# A helical minibinder on a MIP18 family-like domain

The surface covered by the binder ran from an exposed loop bearing phenylalanine, cysteine and proline, across a helical face of mixed aliphatic and polar residues, to the target's C-terminal end. The target was a MIP18 family-like domain-containing protein from the TACK group, and the 73-residue binder laid two helices against it.

Target sequence: MIERIWEKLREVKDPEVGRSIVELGLVDEVRYENGVVYVTFHPTTPFCPSTLSVQMGVDIYVRVSELEGVRNAIVRIKDHAYEKLVNELIDLNIRKISGP

Starting binder sequence: MPSRRSRRMRRKYDRQRRTLRRRLAGFNRTWRRLMRALAAAENDPEGRARIIGAMLENQLGELKALAELIRAL

Predicted complex (target, then binder):
């Protein structure tokens, strides 16, 4: 399962650089417990535009949620200048795409 | 094979991503301009401080606009 999650994460690109977030070294932690994936990542700079940072977080969620055996995912950004607010917006965005 | 739920979520995500990037493109252009200015101001500490302040102001504006757009989805 963990290797499959990393393969999905390689599909996620930093929209500014255009390269995999795995290749860029942006993924800090990946865990899988009881059908739930946990991913922590960081932006290339603390000043990364909030739109791009939220997009990366939601893209991670969408990609790992495509895997069979994943019933949910928790995605967190670290080291962003507005870390708490960006995480709130990631969660809100996920709710908007996950609902009916 | 992706589930029906997963396919629906992917379509919503693709549509939403396109819209958000388009609506907020001005903030991204400003950010790129400021990053270039910061790189060019290596020997100007006061200029660098001013540029960083402008970057934070641009990010705050972007955060407000992004929150409004996501709520409206």
């Amino acid at each position: 399962m963990i290797e499959r999650i990393w393969e999905k994460l390689r599909e996620v690109k930093d929209p500014e650089v255009g390269r995999s977030i795995v290749e860029l070294g942006l993924v800090d932690e990946v865990r899988y417990e009881n059908g739930v994936v946990y991913v922590t990542f960081h932006p290339t700079t603390p000043f990364c535009p909030s739109t791009l940072s939220v997009q990366m977080g939601v893209d991670i969620y969408v990609r790992v949620s495509e895997l069979e055996g994943v019933r949910n995912a928790i995605v967190r950004i670290k080291d962003h200048a507005y870390e708490k607010l960006v995480n709130e917006l990631i969660d809100l965005n996920i709710r908007k795409i996950s609902g009916p | 094979m992706p589930s029906r739920r997963s396919r629906r979520m992917r379509r919503k995500y693709d549509r939403q991503r396109r819209t958000l990037r388009r609506r907020l493109a001005g903030f991204n252009r400003t950010w790129r301009r400021l990053m270039r200015a910061l790189a060019a101001a290596e020997n100007d500490p006061e200029g660098r401080a001013r540029i960083i302040g402008a970057m934070l102001e641009n990010q705050l504006g972007e955060l407000k606009a992004l929150a409004e757009l996501i709520r409206a989805l």

The structures and binding effects described here were all predicted by computation, and none was measured. Each variant was built on the best design so far, called the baseline, and mutated residues always belonged to the binder.

## The target's Phe47 loop and Gln55 helix

The first variant had phenylalanine in place of Met55, proline in place of Gln59 and aspartate in place of Leu66. Met55 had rested on target Phe47, Gln59 had hydrogen-bonded to the target backbone at Phe47 and Cys48, and Leu66 had covered target Ser50, Val54 and Leu89. The combination was predicted to be strongly affinity-reducing, and no reliable pose emerged. A proline within a helix and a charge on a hydrophobic patch were both plausible causes.

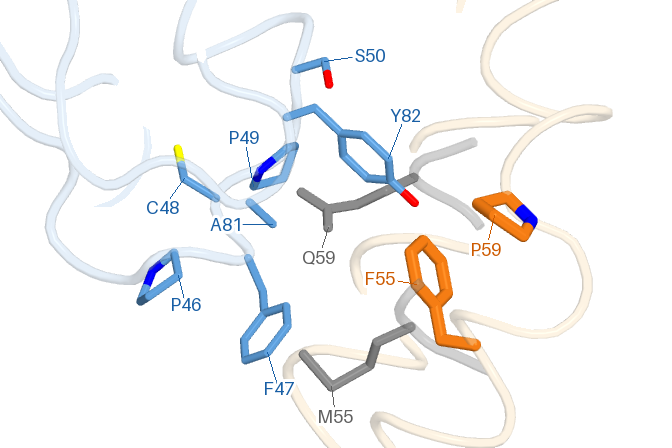
Proline in place of Gln59 and phenylalanine in place of Met55, laid onto the earlier pose near target Phe47, Cys48 and Tyr82, with old side chains gray, new ones orange and target residues blue. Dashes in these pictures mark polar contacts in a single prediction; some don't hold up in repeat predictions, and the text doesn't count them.

Next came glutamate in place of Arg17, which had leaned on target Gln55. This made the design bind far worse in the model. Glu17 still touched Gln55 and even hydrogen-bonded to it, while two contacts elsewhere lapsed. The reversed charge may have been unwelcome near target Asp59, though the contacts alone did not explain so large a loss.

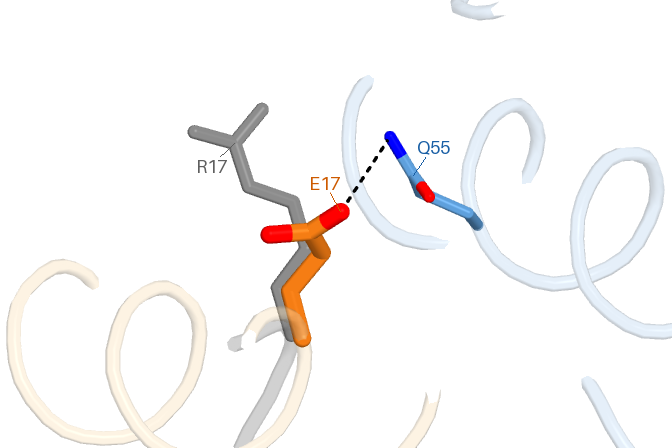
Glutamate in place of Arg17, beside target Gln55.

Methionine in place of Arg10 was combined with glutamine in place of Tyr13 and glutamate in place of Gln59. Arg10 had formed a salt bridge with target Glu66, Tyr13 had covered target Val58, Asp59, Val62 and Ile97, and Gln59 had held the loop. Binding was expected to be far weaker than the baseline's, and the binder could not be placed with confidence. Among several possible causes, a carboxylate cannot donate hydrogen bonds to backbone carbonyls as an amide can.

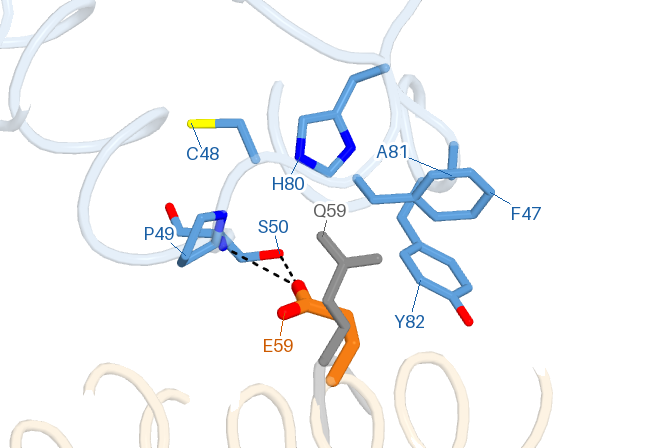
Glutamate in place of Gln59, near target Phe47, Cys48 and Tyr82.

Asparagine in place of Gln59 shortened the side chain that had bonded to the loop and touched target Tyr82. Predicted binding was stronger, and this became the baseline. Asn59 kept those interactions and added hydrogen bonds to both the backbone and side chain of target Ser50. The shorter amide apparently fitted the loop more closely.

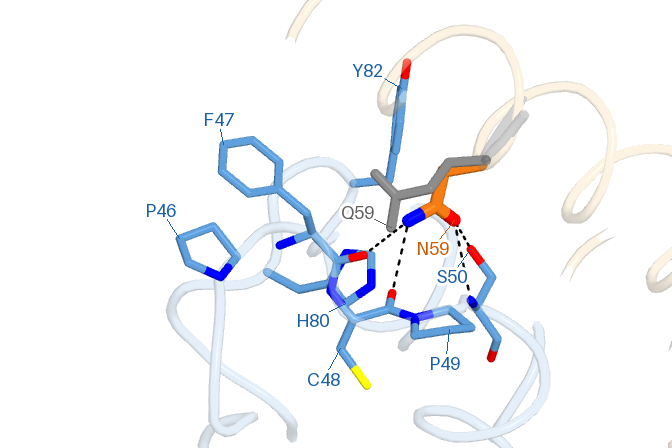
Asparagine in place of Gln59, among target Phe47, Cys48, Ser50 and Tyr82.

The next variant carried leucine in place of Tyr13, phenylalanine in place of Leu24 and threonine in place of Trp31. Tyr13 had covered the target's valine patch and bonded to its Gln55 backbone, Leu24 had touched target Thr51, and Trp31 had lain against target Glu16 and Pro49 while bonding to the Phe47 backbone. Computed affinity fell. Leu13 kept the packing without the hydrogen bond, Phe24 still met Thr51, and Thr31 reached only Pro49. Losing the large indole was a likely cost, although it was not tested alone.

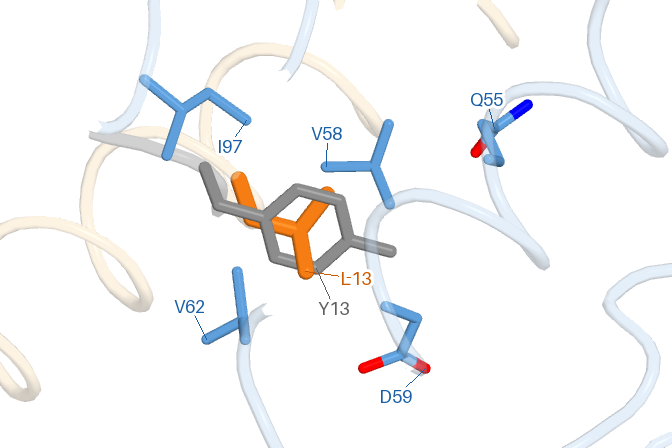
Leucine in place of Tyr13, against target Val58, Asp59, Val62 and Ile97.

Leucine in place of Arg17 came with lysine in place of Asn28 and arginine in place of Asn59. Arg17 had contacted target Gln55, Asn28 had grazed target Pro49 and Leu52, and Asn59 had made the loop's hydrogen bonds. Introducing these was predicted to lower binding sharply, and left no dependable pose. Arginine was probably too long for the asparagine's niche, but the other mutations may have contributed.

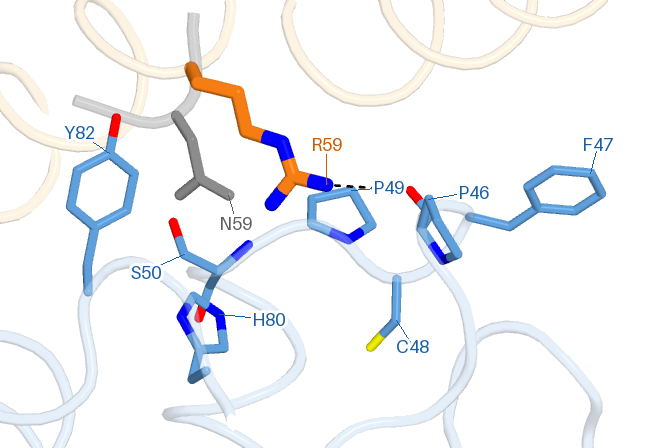
Arginine in place of Asn59, near target Phe47, Cys48, Ser50 and Tyr82.

## The target's C-terminal helix and the rim near Glu66

Another variant put isoleucine in place of Gln16, serine in place of Arg17 and threonine in place of Ile70. Gln16 had hydrogen-bonded to target Asn93, Arg17 had met target Gln55, and Ile70 had sat on target Leu92 and Asn93. The set was modelled as affinity-reducing. Ile16 only brushed the target, whereas Ser17 and Thr70 bonded to Gln55 and Asn93, respectively. Those bonds seemingly did not repay the loss of an amide, a positive charge and some hydrophobic bulk.

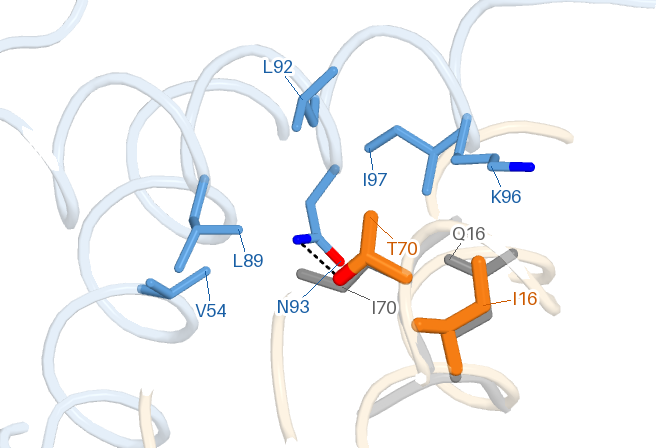
Threonine in place of Ile70 and isoleucine in place of Gln16, around target Leu92, Asn93, Lys96 and Ile97.

Tyrosine in place of Ser6 was tried with methionine in place of Ala67 and lysine in place of Leu73. Ser6 had scarcely reached target Ser65 and Glu66, Ala67 had touched target Leu89, and Leu73 had rested on target Lys96. These made the design bind much worse in the prediction. Tyr6 settled against Ser65 and Met67 stayed on Leu89, but Lys73 nearly lost Lys96. Repulsion between the lysines may have been one cause.

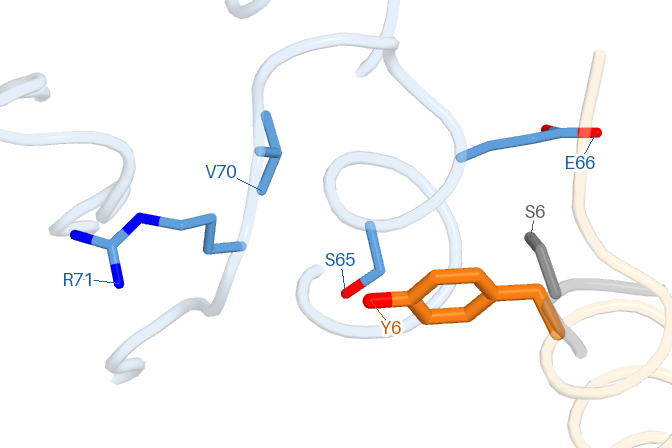
Tyrosine in place of Ser6, near target Ser65 and Glu66.

With lysine in place of Ala67, the small neighbour of target Leu89, binding was expected to be about on par with the baseline's, and the baseline was kept. Lys67 also lay against Leu89. Presumably its methylenes supplied the contact while its charge stayed in solvent.

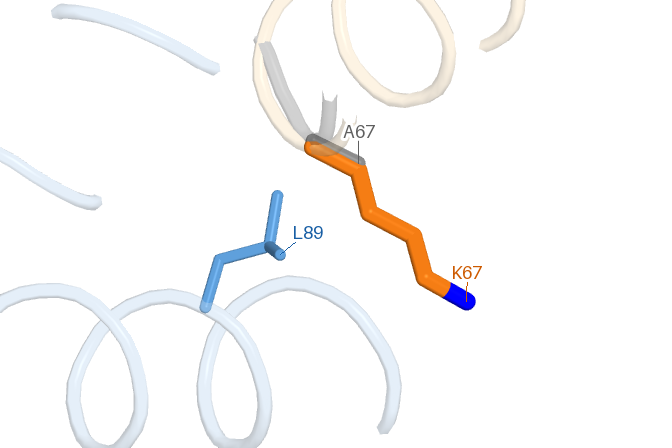
Lysine in place of Ala67, beside target Leu89.

Then came phenylalanine in place of both Arg10 and Leu24, with tyrosine in place of Asn28. Arg10 had paired with target Glu66 and touched target Val62 and Arg63, Leu24 had met target Thr51, and Asn28 had skimmed target Pro49 and Leu52. Predicted binding was far weaker. Phe24 stayed on Thr51 and Tyr28 engaged target Glu16 and Leu52, but Phe10 retained only Val62. The missing salt bridge may have contributed, as may the loss of binder Arg21's hydrogen bond to target Gln55.

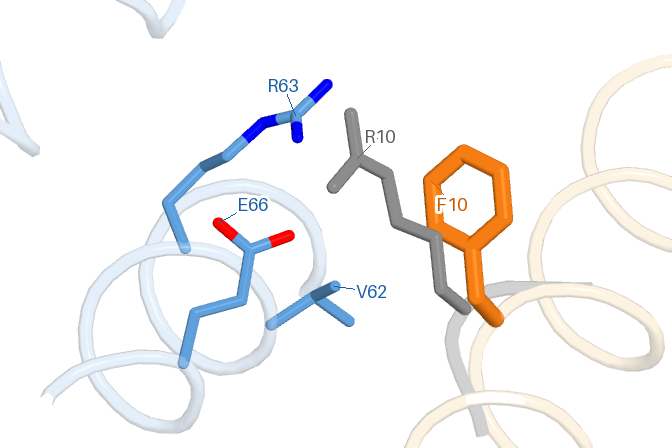
Phenylalanine in place of Arg10, near target Val62, Arg63 and Glu66.

The binder was next given tyrosine in place of Gln16, the hydrogen-bond partner of target Asn93. Its computed affinity fell steeply. Tyr16 lay on target Ile97 instead, and binder Ala67 and Ile70 lost contact with target Leu89 and Leu92, respectively. Like isoleucine earlier, tyrosine did not reproduce the bond to Asn93, suggesting that this site suited a polar amide.

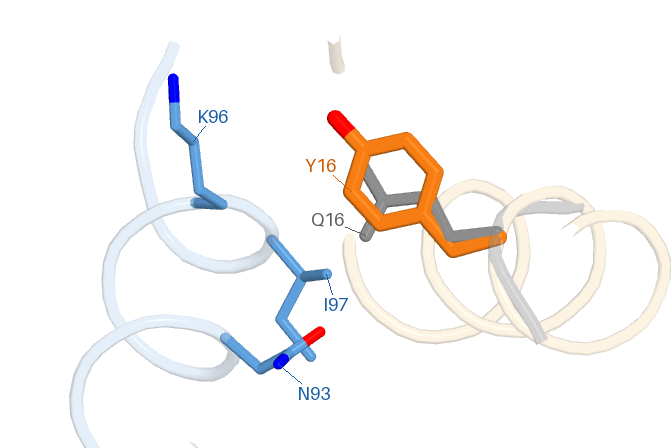
Tyrosine in place of Gln16, near target Asn93, Lys96 and Ile97.

## Around the target's Pro49 and Thr51

Phenylalanine in place of Asn28 was paired with glutamate in place of Arg71. Asn28 had made only glancing contact with target Pro49 and Leu52, while the backbone of Arg71 had bonded to target Lys96. Introducing the pair was predicted to raise binding, and both entered the baseline. Phe28 covered target Pro49, Thr51 and Leu52, and Glu71 kept the backbone bond while reaching target Leu92. The ring probably filled an underused hydrophobic patch, and an acid may have suited the vicinity of Lys96, but their contributions could not be separated.

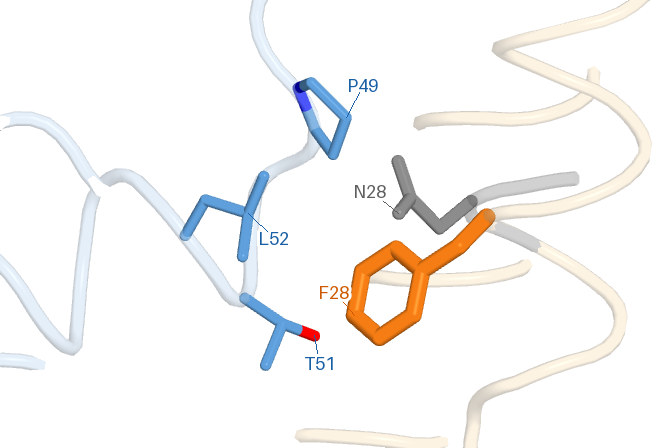
Phenylalanine in place of Asn28, by target Pro49, Thr51 and Leu52.

Phenylalanine in place of Leu24, which had rested on target Thr51, was then tried alone. It was an affinity-reducing mutation in the model. The ring hardly reached Thr51, binder Arg17 lost its hold on target Gln55, and binder Arg21 left target Leu52. The bulkier residue may have changed how the first helix sat in this background.

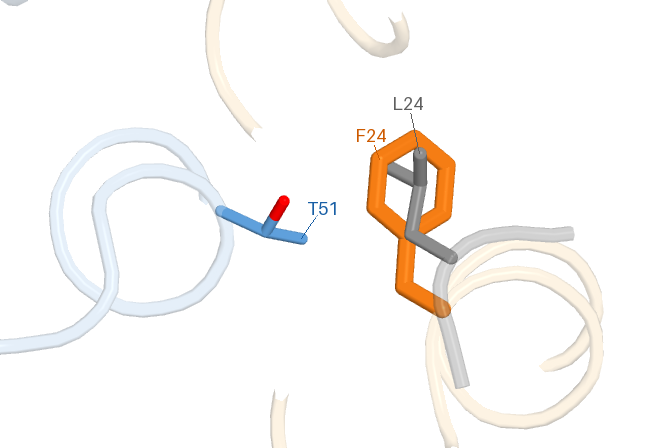
Phenylalanine in place of Leu24, beside target Thr51.

Tyrosine in place of Ile52 came with leucine in place of Asn59 and aspartate in place of Leu73. Ile52 had made no consistent contact, Asn59 had bonded to target Phe47, Cys48 and Ser50, and Leu73 had touched target Lys96. Together they made the design bind far worse, as computed. Tyr52 reached Phe47, Asp73 all but left Lys96, and Leu59 nestled into the loop without any hydrogen bonds. Covering polar backbone groups without satisfying them was probably part of the penalty.

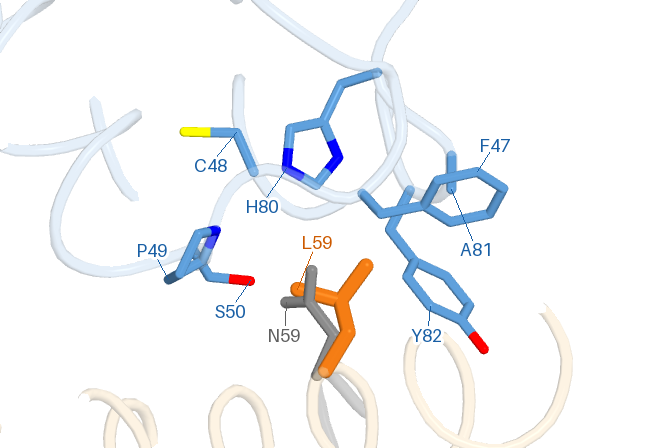
Leucine in place of Asn59, among target Phe47, Pro49, Ser50, His80 and Tyr82.

Serine in place of Leu24 put a small polar residue where leucine had covered target Thr51. Binding was expected to be weaker than the baseline's. Ser24 touched Thr51 and hydrogen-bonded to it, but a bond competing with water may have been worth less than leucine's nonpolar fit.

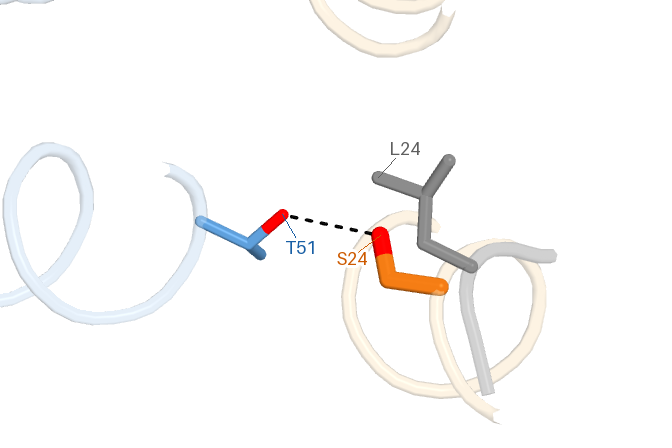
Serine in place of Leu24, beside target Thr51.

## The target's Tyr82 and valine patches

Isoleucine in place of Leu63 altered the branching of a side chain lying on target Ser50, Tyr82 and Leu85. Predicted binding was about the same, and the mutation was not carried forward. Ile63 touched the same residues, suggesting that either aliphatic shape would serve.

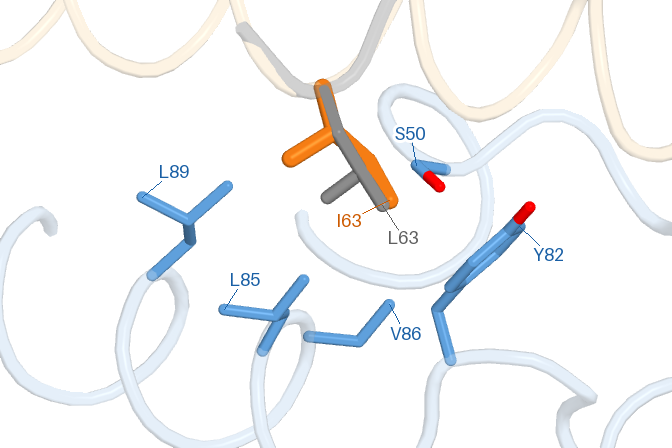
Isoleucine in place of Leu63, against target Ser50, Tyr82 and Leu85.

Another variant combined phenylalanine in place of both Tyr13 and Leu24 with lysine in place of Ala67. Tyr13 had covered the valine patch and bonded to the backbone of target Gln55, Leu24 had met target Thr51, and Ala67 had touched target Leu89. Computed affinity rose, and all three were kept. Phe13 lay across target Gln55, Val58, Asp59 and Val62, Phe24 only grazed Thr51, and Lys67 stayed on Leu89. Binder Arg17 gained a salt bridge to target Asp59, and binder Leu20 reached Thr51. Since Phe24 alone had been unfavourable and Lys67 neutral on an earlier baseline, removing the tyrosine hydroxyl may have let the helix reseat, but the gain could be assigned only to the combination.

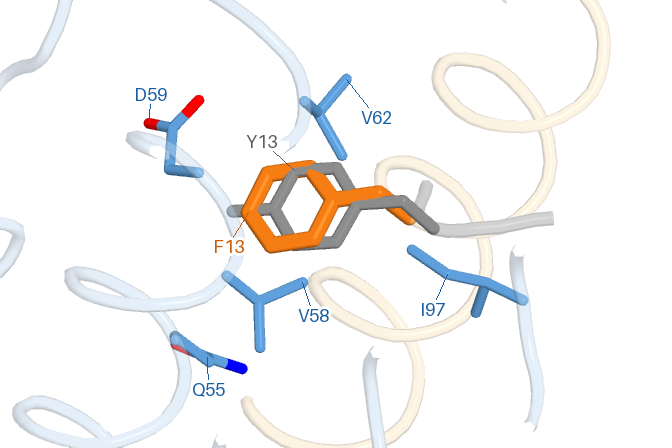
Phenylalanine in place of Tyr13, against target Gln55, Val58, Asp59 and Val62.

## The whole interface

That variant was the best overall, predicted to bind far better than the starting design, with a confidently modelled interface. It differed from the start by Phe13, Phe24, Phe28, Asn59, Lys67 and Glu71.

Final binder sequence: MPSRRSRRMRRKFDRQRRTLRRRFAGFFRTWRRLMRALAAAENDPEGRARIIGAMLENNLGELKALKELIEAL

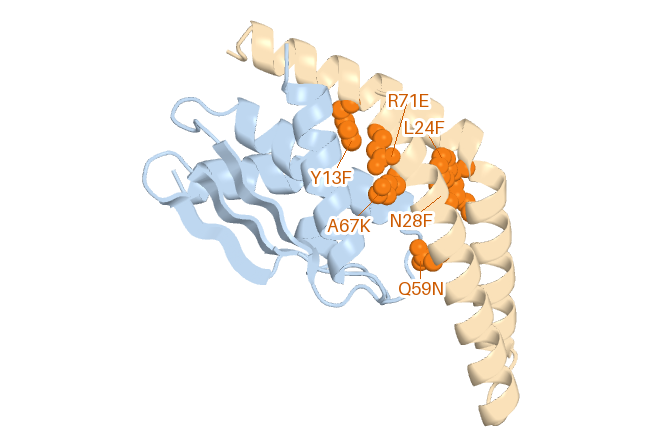
The final complex, with the target pale blue, the binder pale orange and side chains that differ from the start as orange spheres.

The predictions favoured a short amide at binder position 59, hydrogen-bonded to target Phe47, Cys48 and Ser50. Around it, the best design kept binder Trp31 on target Pro49 and binder Glu62, which was never varied, bonded to target Ser50 and Thr51. The favoured combinations placed phenylalanine at binder position 28 over target Pro49 and Leu52, and at position 13 over target Val58 and Val62. Aliphatic residues at binder positions 63, 66 and 70 covered the target's Tyr82, Leu85, Leu89 and Leu92. Along the first helix, the predictions favoured binder Gln16 facing target Asn93, and retaining binder Arg10 and Arg17 opposite target Glu66 and Asp59.

They disfavoured an acid at binder position 17, tyrosine at 16, serine at 24, and phenylalanine at 24 as a lone mutation. Every variant with proline, glutamate, arginine or leucine at binder position 59 fared far worse, though each carried other mutations too. Extra packing generally did not compensate where it cost the hydrogen bonds to the target's loop or its Asn93.